# Shaping a minibinder against an HI0074 family protein from Brachyspira

The surface that the binder covers is mostly helical. Phenylalanines near the target's N-terminus form a nonpolar patch, and around it lie a mixture of polar, charged and nonpolar side chains from the middle of the chain and from its C-terminal end. The target is a nucleotidyltransferase substrate binding protein of the HI0074 family from Brachyspira, and the binder is a helical miniprotein of 94 residues.

Target sequence: MKDALFLRFFMILNLDSLKKSITALEKSINVYDRIKTDDEDLILTIRSGVIQNFEVAFEQSWKFIQRWLNENINPDITSGITKKELFRLAAKHLLIDDVEKWIRFKDARNYTSHIYSNEVSLEVINEASAFLPYAKYLLKRLEENNE

Starting binder: MTEEERKRALRKRLRKYYELAPAYRRRIRRSKDLEEIVRLLKEKIKVQKKIIKVYKELGDEEEVRNQLKAVEWNLKIVREFAKAYKEELKEEKQ

A model of the two together, with the target as the first chain:
Amino acid sequence: MKDALFLRFFMILNLDSLKKSITALEKSINVYDRIKTDDEDLILTIRSGVIQNFEVAFEQSWKFIQRWLNENINPDITSGITKKELFRLAAKHLLIDDVEKWIRFKDARNYTSHIYSNEVSLEVINEASAFLPYAKYLLKRLEENNE
Amino acid sequence: MTEEERKRALRKRLRKYYELAPAYRRRIRRSKDLEEIVRLLKEKIKVQKKIIKVYKELGDEEEVRNQLKAVEWNLKIVREFAKAYKEELKEEKQ
Repeated sequence: MKDALFLRFFMILNLDSLKKSITALEKSINVYDRIKTDDEDLILTIRSGVIQNFEVAFEQSWKFIQRWLNENINPDITSGITKKELFRLAAKHLLIDDVEKWIRFKDARNYTSHIYSNEVSLEVINEASAFLPYAKYLLKRLEENNE
Repeated sequence: MTEEERKRALRKRLRKYYELAPAYRRRIRRSKDLEEIVRLLKEKIKVQKKIIKVYKELGDEEEVRNQLKAVEWNLKIVREFAKAYKEELKEEKQ
């Protein structure tokens, strides 16, 4: 049966968690961009929410890249590789456009663990905002491959 | 031709081969015909073998190994779809 063989060899990725993470990031960025307040504690709280949503969306993005490559190219293709190598593979397979931007987002994600100043926080917020269209492009590419 | 010009031409050829993959995936997924699916998978493997030849000429042993694993995976898929097609033909004769 064709359908049973497709289930075994051409599993369609369930993209719901990636979609939700990108939506959450987008919503938090929109709130941050619209907020007008003198309350420094509120500003910092909203920034922390954006940063956390960026962390989740970035983690989901590279995990779905990894899953897609393992399921569509071969099960071992991402074994033991770095994230730089993962993004180069993703670009070769037309999932992402700009490897250097994805490397910058990786660096920004690594930096989120040690944010202790407003200056560092703002830099990560800028990278999170820049990441959103790249995450949406990846999602679009993954959805097109499910078609 | 200089060594650098030769490698540049080889890498340009690789990009052309990789650009074929989305169309093969789409055509296979949309096909309702097991015989067509097997044929398309075999065509995809032929492109993968061309990619391997280019990586051998570039001296990229790691990518040669990765592409050979991808070919092995696709050959497994071909065998399963070919078996299903042969079973379909037997049922039609009955």

Each step makes one replacement in the running best and is compared with it. Every structure described here is computed, and each gain, loss or lack of change is likewise an estimate rather than a measurement.

## The phenylalanine patch and its surroundings

Step 1 makes the replacement F81M in the binder's third helix, and the predicted effect is negative. F81 rests against target L5, F6 and F10, whereas the methionine variant cannot be placed reliably on the target. Methionine is also nonpolar, so the loss suggests that the broad, rigid shape of the ring matters.

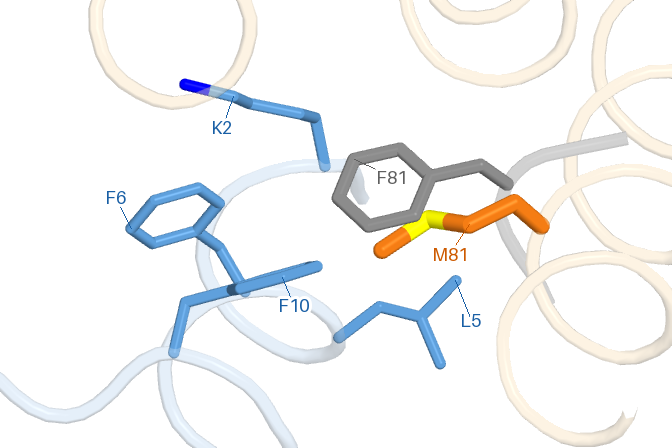
F81M is shown with the old side chain in gray, the new one in orange, and target K2, L5, F6 and F10 in blue. The close-ups each come from a single predicted structure, whose polar contacts are dashed; the text goes by what most predictions agree on, which may be fewer bonds.

Step 2, E80F in the same helix, is expected to hurt. The glutamate forms a salt bridge with target R8 and lies against target F9. Phenylalanine cannot pair with a positive charge, which may account for the loss, although the variant's binding mode is too uncertain to confirm this.

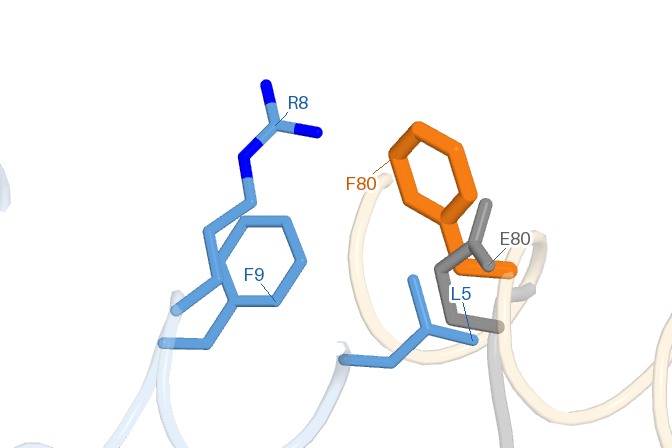
E80F is shown with target L5, R8 and F9.

Step 3 places I28D in the first helix and gives a predicted loss. I28 touches target F6 and F10; with aspartate, no dependable complex emerges. A carboxylate is costly to remove from water, and these aromatic rings probably offer it little in return.

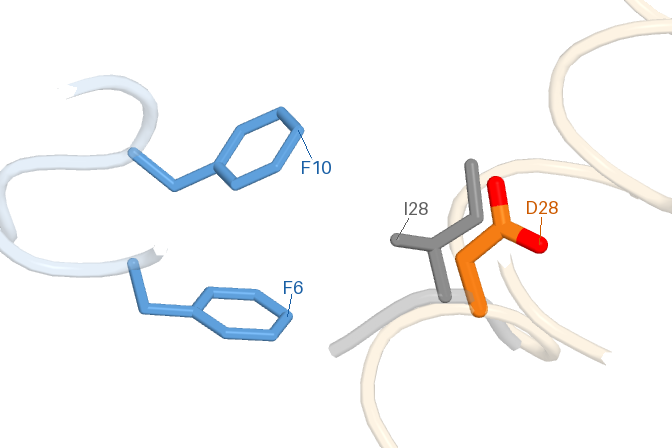
The I28D variant is laid onto the earlier design's pose, beside target F6 and F10.

Step 4 tries I28L, with essentially no predicted change. Leucine only grazes target K2 and F6, giving up isoleucine's closer fit against F6 and F10, and binder F81 also loses its contact with target F6. Close packing by residue 28 therefore seems dispensable. The replacement is not kept.

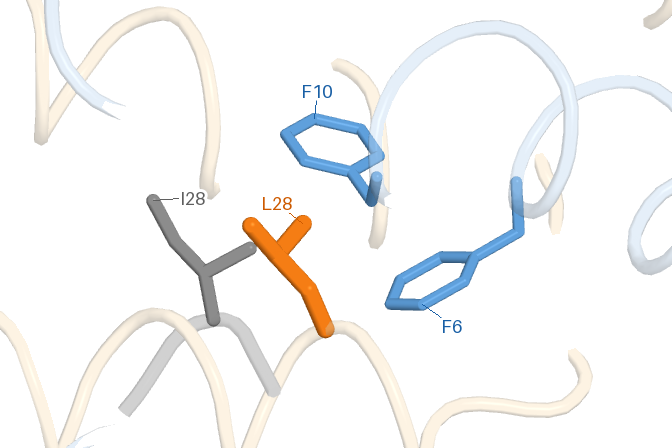
I28L is shown with target F6 and F10.

In step 5, L41P in the second helix has a negative predicted effect. L41 makes only light contact with target F10, yet the proline variant has no trustworthy placement. Proline lacks the backbone NH needed for helical hydrogen bonding, so a disturbed helix is a plausible cause.

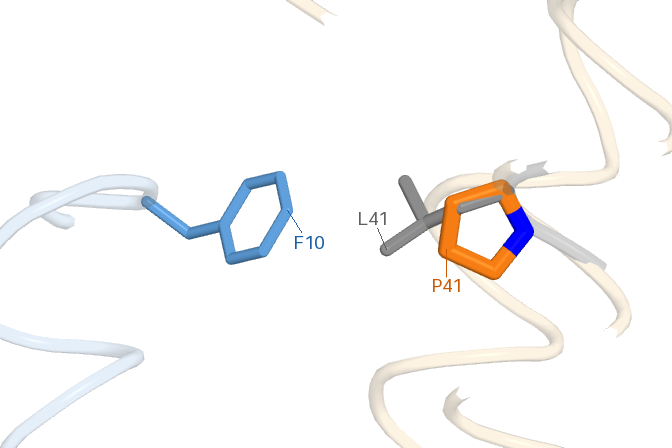
The L41P variant is superimposed on the earlier design's pose, with target F10.

Step 6, R30K in the first helix, is predicted to be neutral. Arginine and lysine both just reach target E147, and the positive charge is preserved. Binder A70 loses its contact with target I73 at no evident cost. The starting design remains the running best.

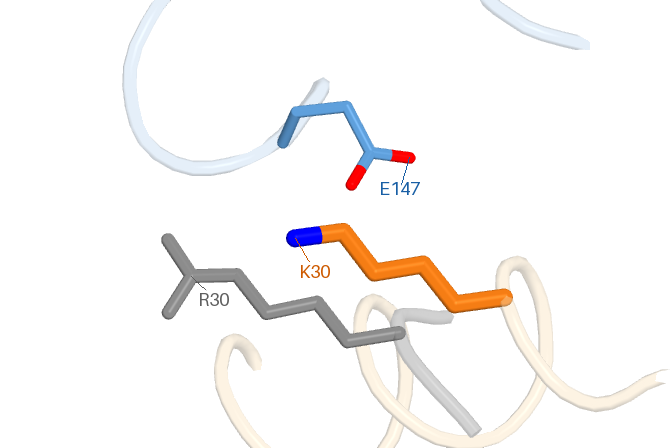
R30K is shown with target E147.

## The first helix

Step 7 makes the replacement I28A and yields a predicted gain. Alanine only brushes target F6 and F10, where isoleucine sat closely, but other contacts shift. Binder R25 now lies against target F10 and forms a hydrogen bond to the backbone of target F9, while binder E19 meets target L94. In exchange, the binder gives up the backbone hydrogen bond from S31 to target K2, the contact of I77 with target F10, and the salt bridge from E80 to target R8.

A small, uncharged side chain may let the helix settle more favorably. This reading fits the other variants, since leucine retains the bulk and aspartate brings a charge to a nonpolar patch. I28A is carried forward.

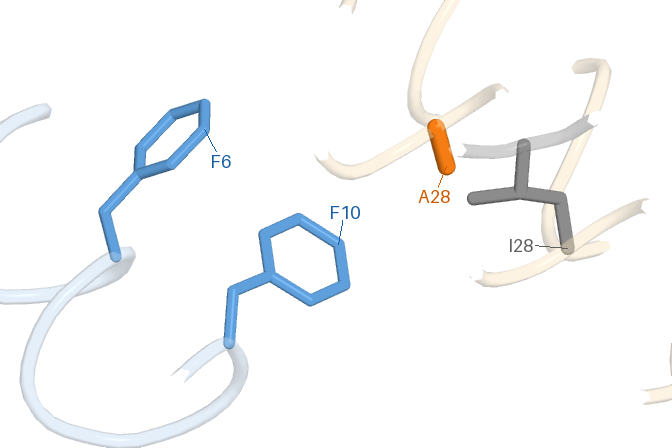
I28A is shown with target F6 and F10.

Step 8, P22Q, is expected to help. Proline scarcely reaches target N145, whereas glutamine forms hydrogen bonds to target R141 and the backbone of target H93. Elsewhere, binder E63 closes against target K92, binder K44 loses a hydrogen bond to the backbone of target N72, and binder A70 parts from target I73. The gain could come from the amide's new bonds, from removing a proline from a helix, or from both. P22Q joins I28A in the running best.

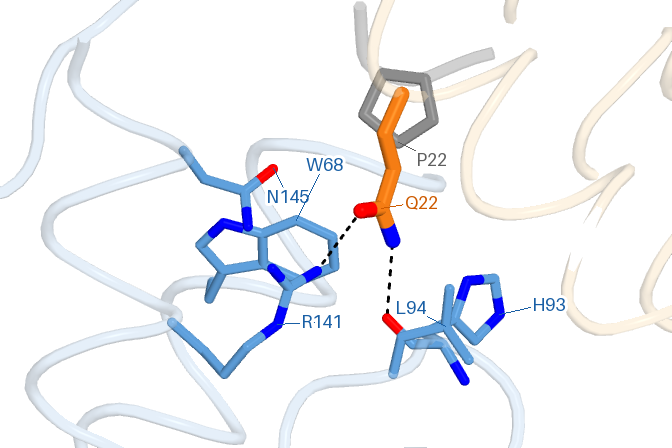
P22Q is shown with target W68, H93, L94, R141 and N145.

## Along the target's N-terminal helix

Step 9 introduces I77Y in the third helix, with a large predicted loss. Isoleucine contacts target F9, and tyrosine reaches both F9 and L5. Binder A28, L41 and A70 gain contacts with target F10, F9 and I73, respectively. However, binder K32 loses its backbone hydrogen bond to target K2, and binder E80 no longer rests on target F9. This mixed exchange does not explain so large a loss.

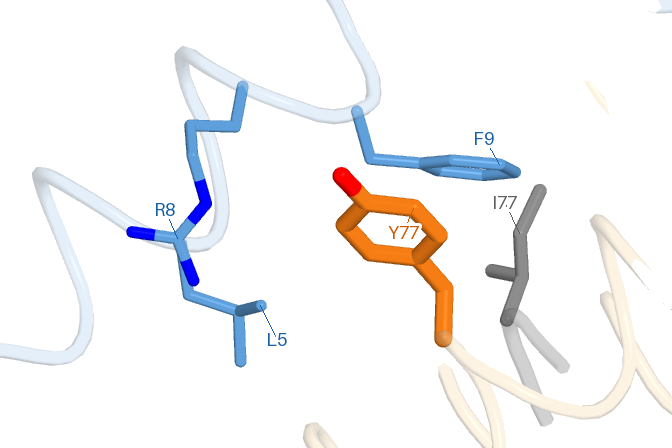
I77Y is shown with target L5, R8 and F9.

For step 10, W73T in the third helix, the predicted effect is strongly negative. The tryptophan spans target F9 and the target loop residues N74 and P75. With threonine, the binder finds no convincing position, presumably because a short side chain cannot cover the surface that the indole ring does.

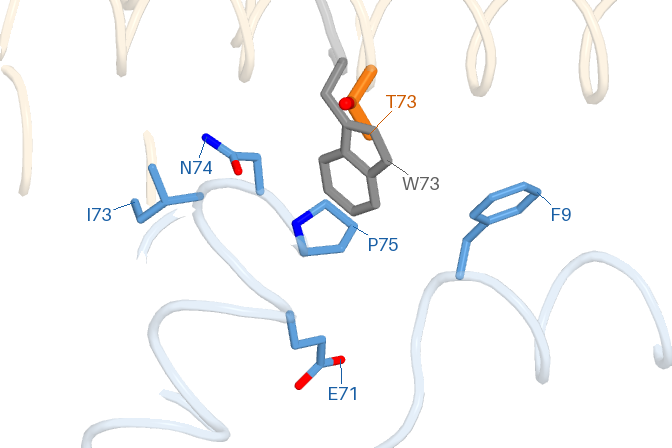
W73T is shown with target F9, E71, I73, N74 and P75.

Step 11, L34E in the second helix, is expected to hurt. Leucine lies against target K2, but glutamate makes only glancing contact and forms no salt bridge. Binder I37 also loses its contact with target F6. Much of a lysine side chain is hydrocarbon, and here a nonpolar neighbor appears to suit it better than an opposite charge.

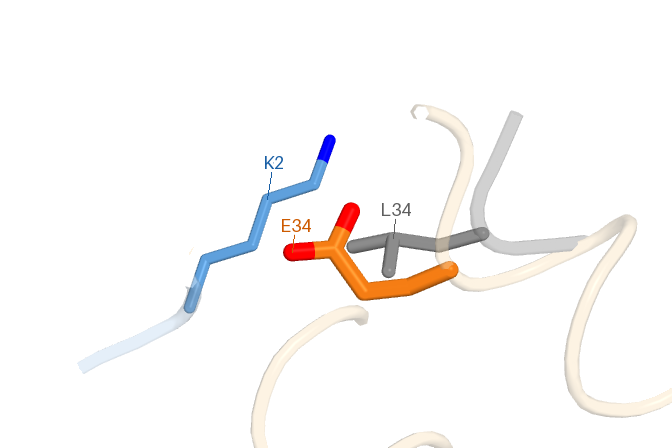
L34E is shown with target K2.

A large predicted loss follows from F81V in step 12. Of the ring's partners, target L5, F6 and F10, valine retains only F6. Binder R25 loses its contacts with target F9 and F10, binder R30 loses a hydrogen bond to the backbone of target E147, and binder E80 approaches the similarly charged target D3. A new hydrogen bond from binder R29 to the backbone of target M11 and renewed contact between binder A70 and target I73 do not compensate. Valine seems too small to fill the site, and the wider interface may shift as a result.

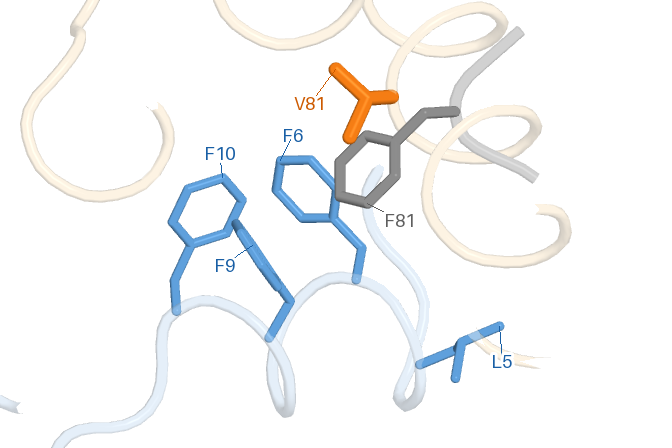
F81V is shown with target L5, F6, F9 and F10.

Step 13 tests F81K, which is expected to hurt severely. The ring's fit against target L5, F6 and F10 gives way to a complex with no well-defined arrangement. Lysine probably adds the cost of burying a charge to the loss of shape. Together, methionine, valine and lysine point to a preference for the aromatic ring, and F81 stays.

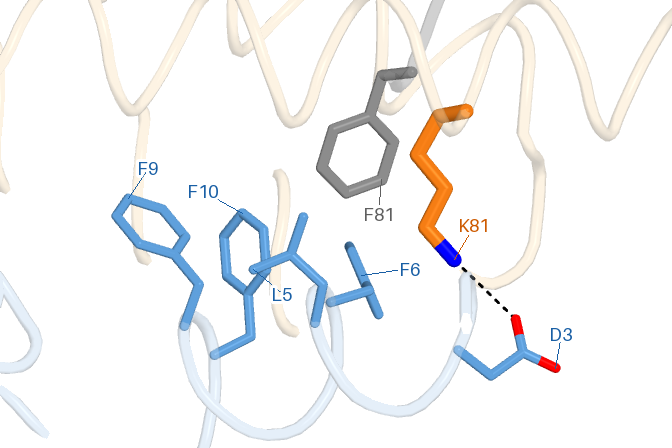
F81K is shown with target D3, L5, F6, F9 and F10.

## The target's middle loops and the edge of the patch

Step 14 makes the replacement K44L in the second helix, and the predicted effect is strongly positive. In the running best, K44 only skims target N72, and leucine has no consistent contact with the target at all. Binder K69 gains a backbone hydrogen bond to target N74, but the contacts alone do not account for the size of the gain. Leucine may improve packing within the binder or remove a poorly accommodated charge near the interface. K44L is carried forward.

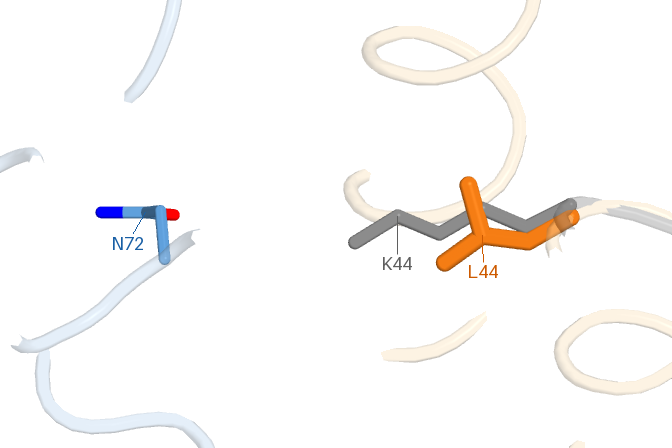
K44L is shown with target N72.

Step 15, E19Q in the first helix, leaves the prediction about the same. Both side chains lie against target L94, suggesting that their shared shape matters more than the charge. The running best keeps E19.

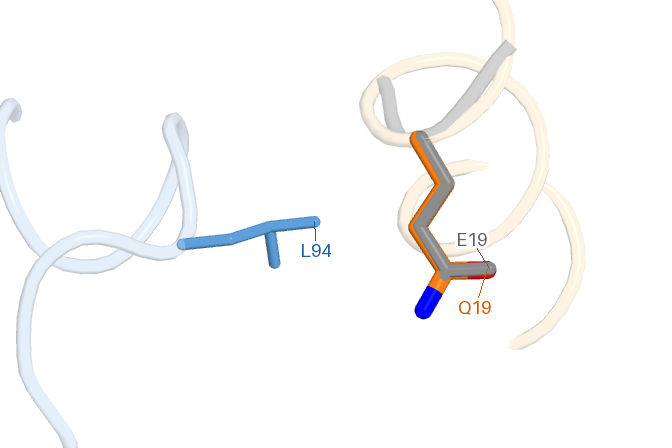
E19Q is shown with target L94.

Step 16 repeats I77Y, now with K44L present, and the predicted effect is neutral. Tyrosine again adds target L5 to the contact with F9, and this time forms a hydrogen bond to target R8. Binder R29 gains a hydrogen bond to target N72, while binder R30 and I37 settle against target E147 and F9, respectively. Against this, binder R25 loses its contacts with target F9 and F10, and binder R29 leaves target I12.

These changes may roughly cancel, and I77 is retained. The contrast with step 9 shows that the predicted effect of a replacement can depend on the rest of the sequence.

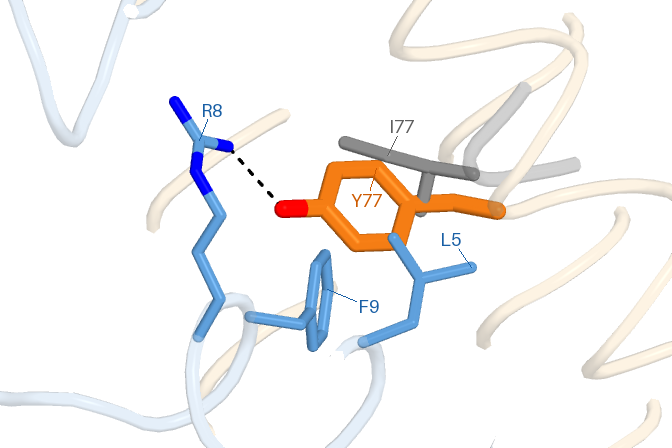
I77Y is shown beside target L5, R8 and F9.

## The interface as a whole

The best design overall carries I28A, P22Q and K44L. It shows a large predicted gain over the start, and its interface is modelled with confidence.

Final binder: MTEEERKRALRKRLRKYYELAQAYRRRARRSKDLEEIVRLLKELIKVQKKIIKVYKELGDEEEVRNQLKAVEWNLKIVREFAKAYKEELKEEKQ

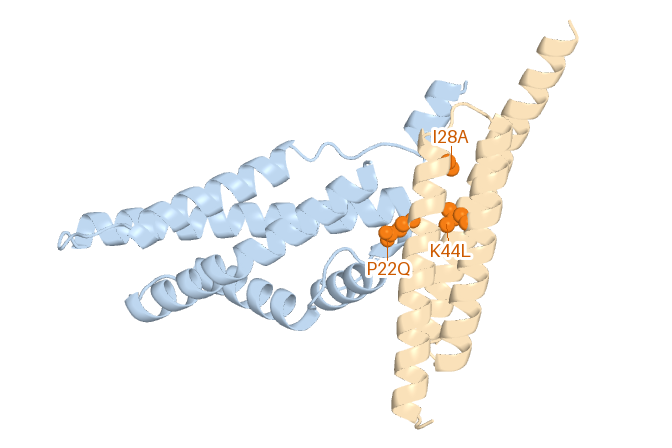
The final complex is shown with the target in pale blue, the binder in pale orange, and the side chains that differ from the start as orange spheres.

The predictions favor large aromatic side chains on the binder's third helix: F81 against target L5, F6 and F10, and W73 across target F9, N74 and P75. Nonpolar binder residues I37, L41 and I77 cover more of the phenylalanine patch, and L34 lies against target K2. At binder position 80, glutamate is preferred to phenylalanine, although its original salt bridge is absent from the final complex.

The binder's first helix supplies much of the polar contact. Glutamine is favored at position 22, where it reaches target R141 and the backbone of H93, while binder R25, R29 and R30 form hydrogen bonds to the target backbone. Positions with little direct contact also matter, with alanine favored at binder position 28 and leucine at 44. Conservative replacements at 19 and 30 are tolerated.

The predictions argue against replacing the binder's rings at 73 and 81 with smaller or more flexible side chains, placing acidic residues at 28 or 34, and putting proline at helical positions 22 or 41. Tyrosine at 77 offers no predicted benefit and, depending on the surrounding sequence, can bring a large predicted loss.